Mutating a nanobody against a cyanobacterial DUF1997 protein

The target was a DUF1997 domain-containing protein from Cyanobacteriota: MYLKFRASQSVSLSVDTPTGQLQHYLRQPQRLVYALTDPTRVEFLGGDRFRLKMRPLNFLMVSLQPTVDLAVQATSEGCLQLRSLGCDIRGVDYINRRFHLELKGYLRPQATATGTDLIGVADLEVGVDIPSPLDFTPRPILEATGNSLLKSVLLTIKQRLMQHLVADYQRWLTEVEVNHTEDWLVSVPASSV

The starting binder was this nanobody (both chains are numbered sequentially): QVQLQESGGGLVQAGGSLRLSCAASGRTDGLIVMGWFRKAPGKEREFVAAIILDTGSIYYADSVKGRFAFSRDNAKNTVYLQMNSLKPEDTAVYYCVAIFNFPADLDNPSVQIYWGQGTQVTVSS

Every structure and binding outcome here was predicted, and none was measured.

Trial 1. Under I32F and N101A, the predicted interface became weaker. In CDR1, F32 kept isoleucine's contacts with target T145 and S148 and added A144. In CDR3, N101 had hydrogen-bonded to target S148 and S152, which alanine's methyl group cannot do. Losing those bonds may have outweighed the extra packing.

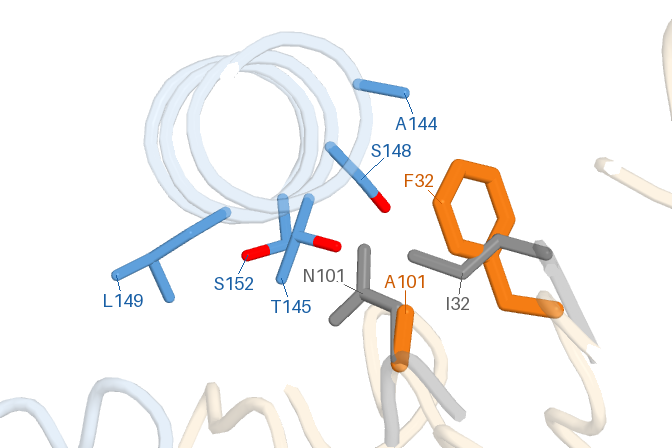
I32F and N101A near target A144, T145, S148 and S152, with old side chains gray, new ones orange and target residues blue. Only one of the repeated predictions is pictured each time, with dashes for its possible hydrogen bonds; only those that persist from model to model count as bonds in the text.

Trial 2. Within the binder, the N108V, P109W and V111Y changes decreased its predicted affinity. V108 gained packing on target P56, and W109 traded target L57 for R55, S152 and T156. Y111 lost valine's packing on target L60 and L149 and its backbone hydrogen bond to L60. This stretch of CDR3 pairs with a target strand, and aromatic rings may have been too bulky there.

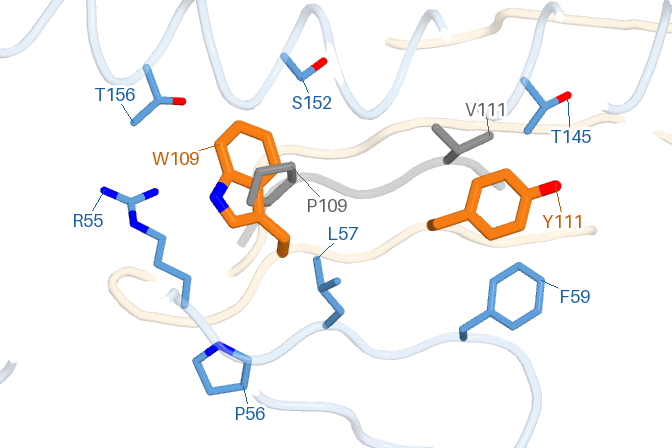
V111Y and P109W near target R55, L57, F59, T145, S152 and T156.

Trial 3. There was reason to expect that I32R, P109H and S110Y made binding weaker. R32 replaced packing on target T145 and S148 with a hydrogen bond to S148. H109 added contacts with target S152, V153 and T156, and Y110 lay against N58, but binder N101 lost its bond to S152. Broader contact apparently did not offset the losses.

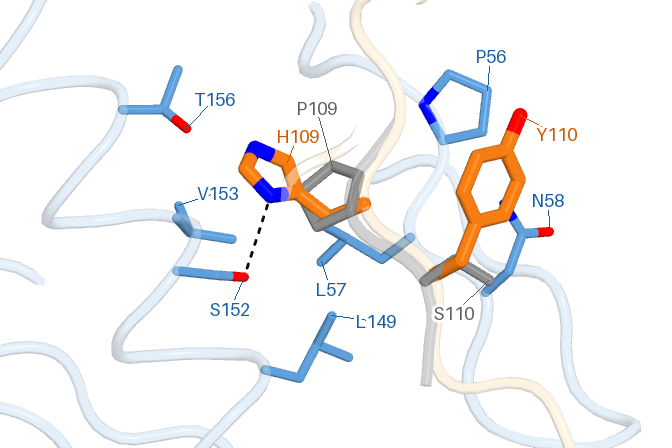
P109H and S110Y near target L57, N58, S152, V153 and T156.

Trial 4. The L106F and I113V variant was assessed next, and its predicted binding was on par with the running best. L106 had only grazed target R55 and R160, and phenylalanine made no lasting contact. The shorter V113 scarcely reached target L60, where isoleucine had packed. The pair was tolerated but not kept.

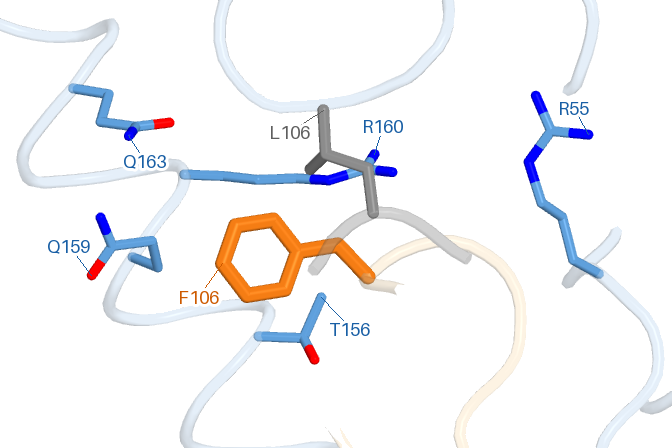
L106F near target R55, T156, Q159 and R160.

Trial 5. Predicted affinity after N101F, D105F and D107K: reduced. F101 rested on target S152 but gave up asparagine's hydrogen bonds. Binder position 105 stayed clear of the target, and 107 only brushed R55 with either charge. As in trial 1, the target's serines seemed to favor a polar partner.

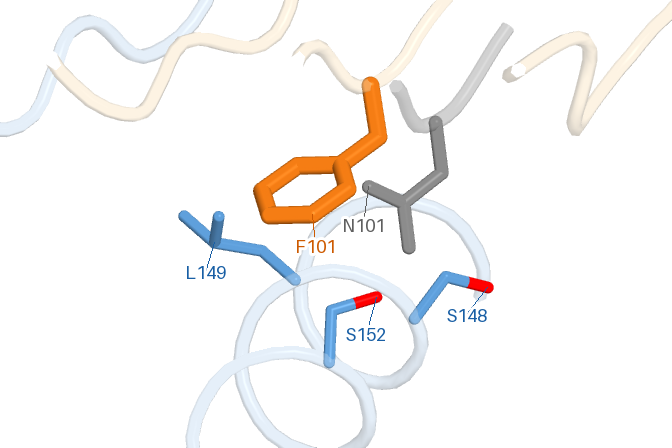
N101F near target S148, L149 and S152.

Trial 6. With I99V and P109T, the modelled interface weakened. V99 drew back from target T145. T109 lost proline's packing on target L57 and its backbone bond to N58, while binder V111 lost its backbone bond to L60. Proline restricts backbone motion, so it may have been holding CDR3 against the strand.

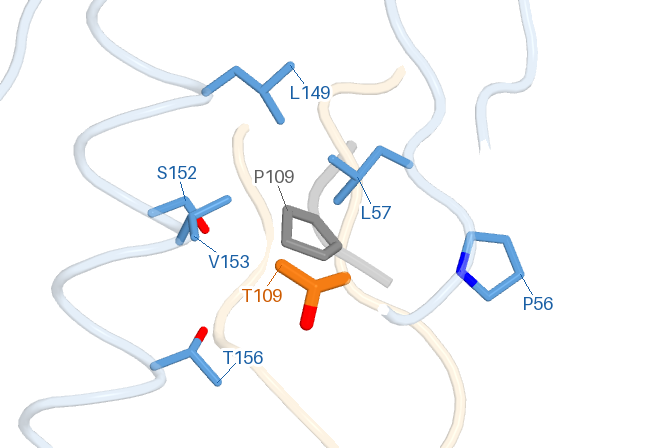
P109T near target P56, L57, S152 and T156.

Trial 7. The V33F, Y59F and D105K changes greatly decreased the binder's predicted affinity. Binder V33 had packed on target I141 and binder Y59, in CDR2, on P140, while D105 had no stable contact. The variant could not be placed reliably on the target. Crowding by F33 is conceivable, but there were no new contacts to judge by.

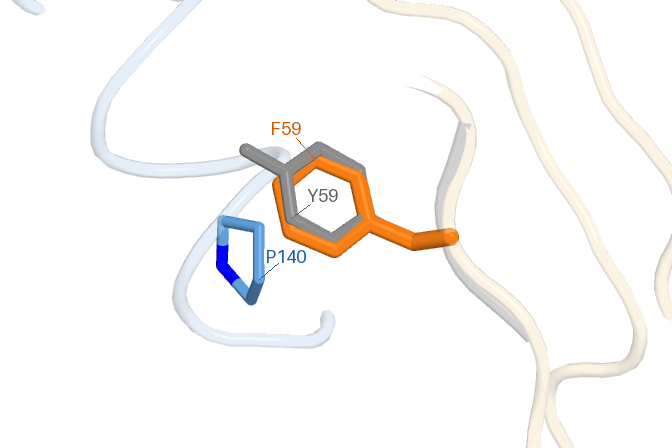
Y59F near target P140, with the variant laid onto the earlier design's pose.

Trial 8. I52Y and P109N were expected to make binding weaker. In CDR2, Y52 touched target A144 just as isoleucine had. N109 kept the backbone bond to target N58 and added hydrogen bonds to S152 and T156, but left L57. New polar bonds may bring little when the groups must first shed water.

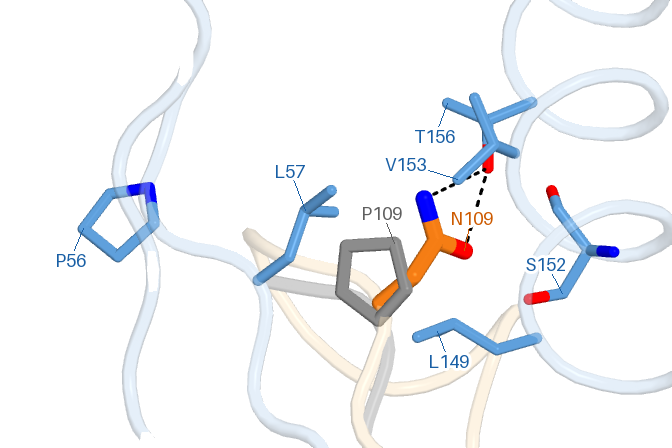
P109N near target L57, S152, V153 and T156.

Trial 9. For the I99V and D105R variant, computed binding matched that of the running best. V99 again loosened the contact with target T145, and R105, like aspartate, found no partner. Neither was kept. Tolerance of valine here suggested that P109T had been the costlier mutation in trial 6.

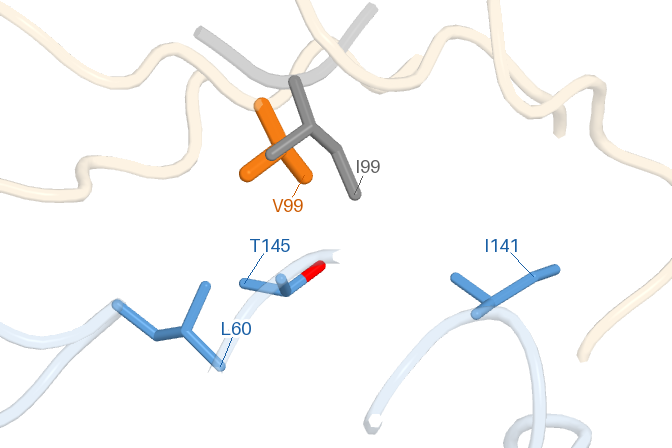
I99V near target L60, I141 and T145.

Trial 10. Predicted affinity after P103V and I113L: improved. V103 came into faint contact with target S152, where proline had made none that lasted, and L113 packed on target L60 as isoleucine had. Binder L106 gained a backbone hydrogen bond to target T156. CDR3 may have settled differently, though neither mutation was isolated. Both were carried forward in the new running best.

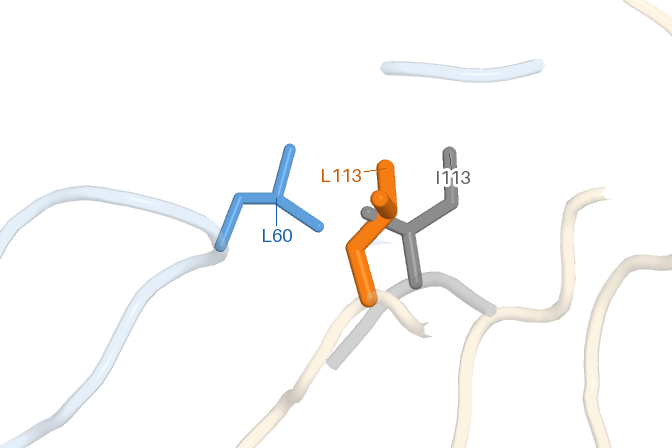
I113L beside target L60.

Trial 11. Under I52F, N101L and S110Q, the predicted interface grew weaker. In the running best, binder I52 covered target P140, I141 and A144, whereas F52 retained only A144. L101 swapped hydrogen bonds to target S148 and S152 for packing there and on L149. Q110 added a hydrogen bond to target N58, which seemingly could not compensate.

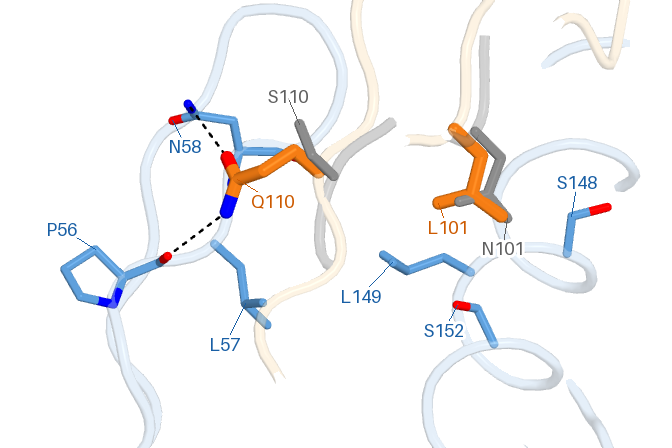
N101L and S110Q near target N58, S148, L149 and S152.

Trial 12. In the binder, A50Q, I99V and P109R sharply lowered predicted affinity. Q50 pressed against target P140 and I141 and bonded to the I141 backbone, while binder I52 lost contact with I141. V99 shifted from target L60 to T145. R109 left target L57 and hydrogen-bonded to N58, S152 and T156. Long polar side chains probably suited these largely nonpolar surroundings poorly.

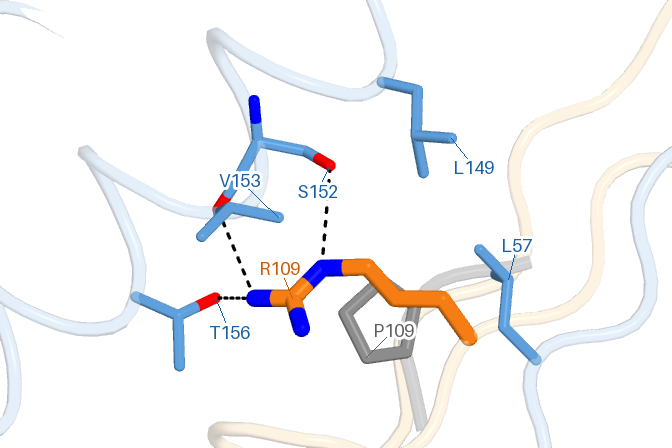
P109R near target L57, L149, S152, V153 and T156.

Trial 13. There were grounds to expect that I32S and Y59V weakened binding. The small S32 lost target T145 and only skimmed S148. Binder V59 still touched target P140 and I141, as tyrosine had, and binder L106 lost its bond to T156. Shrinking both side chains probably left less of the target's helical surface covered.

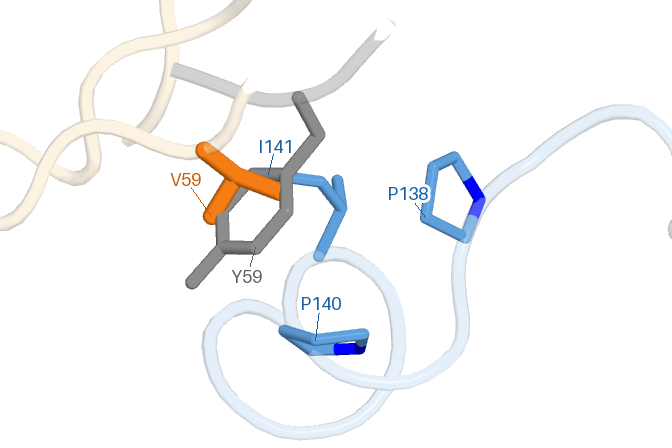
Y59V near target P138, P140 and I141.

Trial 14. The variant carrying V33L, I52S and S110E had predicted binding far weaker than that of the running best. L33 stayed on target I141 and E110 lay against N58, but S52 lost P140 and I141 and hardly reached A144. Binder P109 and V111 also lost packing on target L57 and T145, respectively. Exposing the nonpolar patch under position 52 was a plausible contributor.

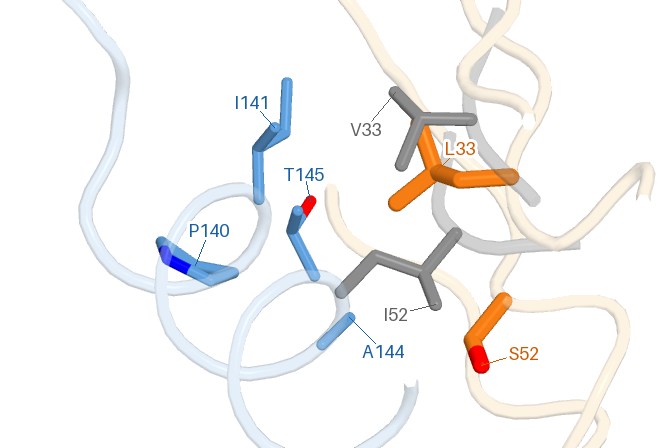
I52S and V33L near target P140, I141, A144 and T145.

Trial 15. Predicted affinity after N108G and S110G: essentially unchanged. Binder N108 had only brushed target R55 and P56, and glycine let go of them. G110, like serine, sat lightly by target N58 and L149. These side chains apparently contributed little at this stage, and the glycines were not kept.

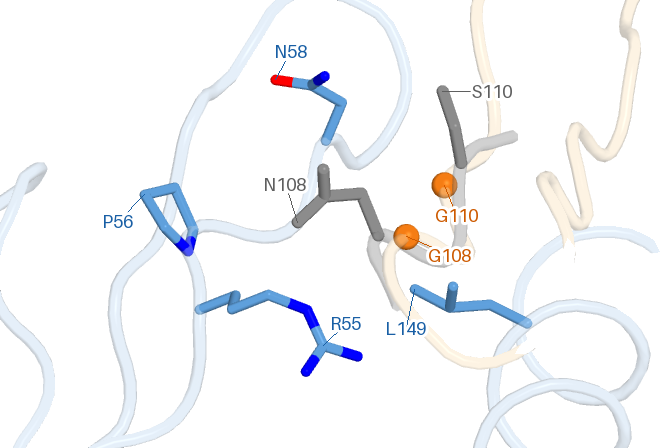
S110G and N108G near target R55, P56, N58 and L149.

Trial 16. With I32E and Y59R, the computed interface became much weaker. E32 exchanged packing on target T145 and S148 for a hydrogen bond to S148, much as arginine had in trial 3. Binder R59 kept target P140 but lost I141. Charged groups were probably poor substitutes on this uncharged patch.

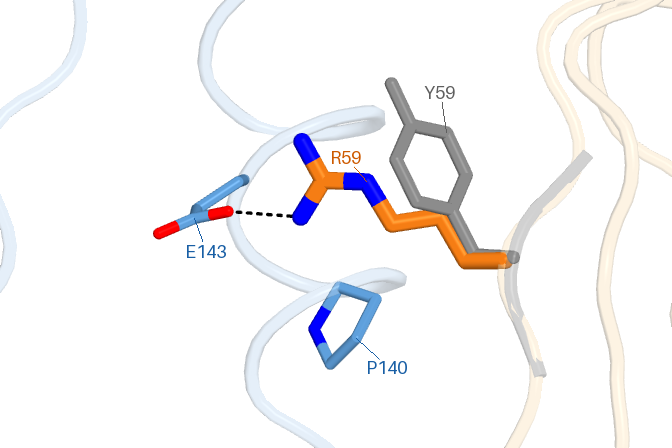
Y59R near target P140 and E143, with the old binder laid onto the new pose.

Trial 17. Within the binder, the F100S, L106D and Q112Y changes increased its predicted affinity. Position 100 made no lasting target contact with either residue. D106 gave up leucine's contacts with target T156 and Q159 and bonded through its backbone to R55. Unlike glutamine, Y112 both packed on and hydrogen-bonded to target N58, and binder S110 gained a bond to that residue's backbone. A firmer hold on the strand may explain the gain, although binder P109 left L57. All three mutations were carried forward.

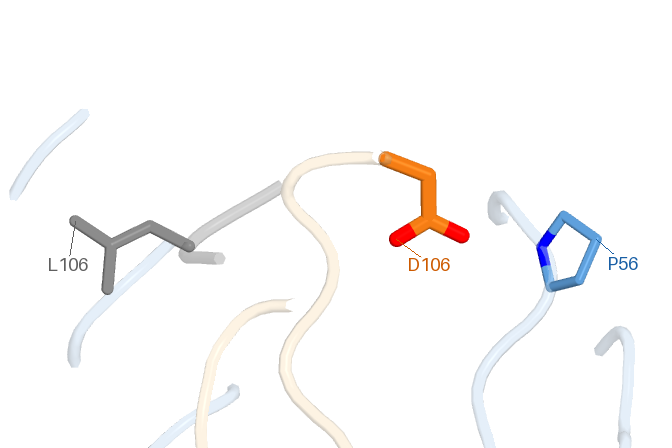
L106D near target P56, with the old binder laid onto the new pose.

Trial 18. S110F and Y112R were expected to weaken binding. F110 still packed on target N58 but lacked serine's hydrogen bond. R112 lost tyrosine's hold on N58 and merely grazed target L60, while binder L113 lost its packing there. This was consistent with the bonds around N58 supporting the running best.

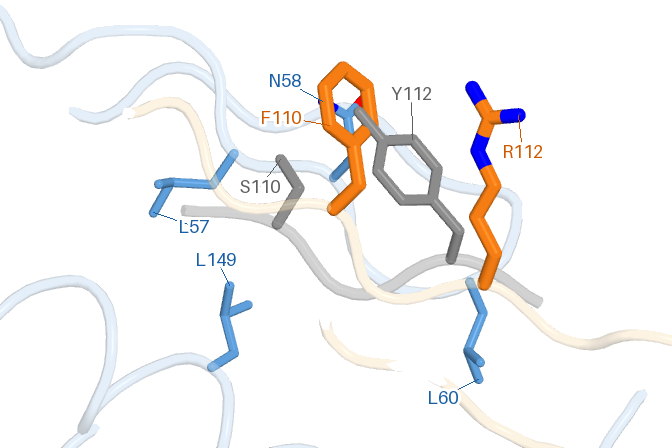
S110F and Y112R near target L57, N58, L60 and L149.

The best design overall came from trial 17. It carried F100S, P103V, L106D, Q112Y and I113L, had a confidently modelled interface, and was predicted to bind far better than the start: QVQLQESGGGLVQAGGSLRLSCAASGRTDGLIVMGWFRKAPGKEREFVAAIILDTGSIYYADSVKGRFAFSRDNAKNTVYLQMNSLKPEDTAVYYCVAISNFVADDDNPSVYLYWGQGTQVTVSS

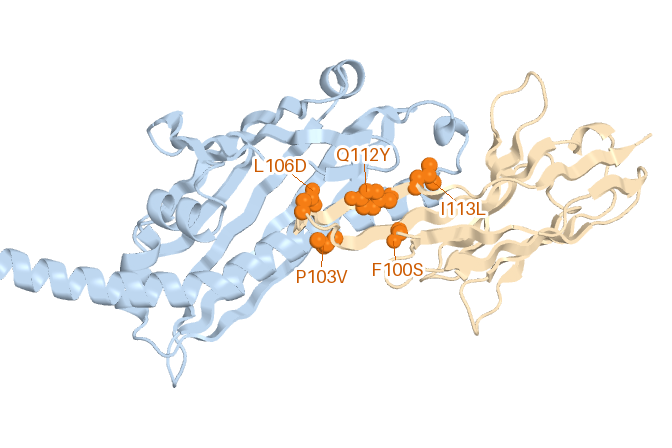
The final complex, with the target pale blue, the binder pale orange and side chains that differ from the start as orange spheres.

Taken together, the predictions favored a binder that covered the target's helical surface and paired with its strand, though mutations always came in groups, so single-position preferences remain inferences. Target P138, P140, I141 and A144 suited nonpolar packing from binder V33, F47, A50, I52 and Y59. Target S148 suited the aliphatic binder I32 alongside N101, whose amide hydrogen-bonded to S148 and S152.

Along the strand, the predictions favored proline at binder 109, against target S152 and V153, and a compact valine at 111, with its backbone bonded to target N58 and L60. Binder S110 and Y112 supplied hydrogen bonds to N58, and L113 covered target L60 and M61.

The patterns to avoid were replacing P109, putting nonpolar residues at 101, placing charges at 32 or 59, enlarging 33, 50 or 111, and swapping I52 for a small or aromatic residue. Extra contacts often failed to improve predicted binding when they came at the expense of existing ones.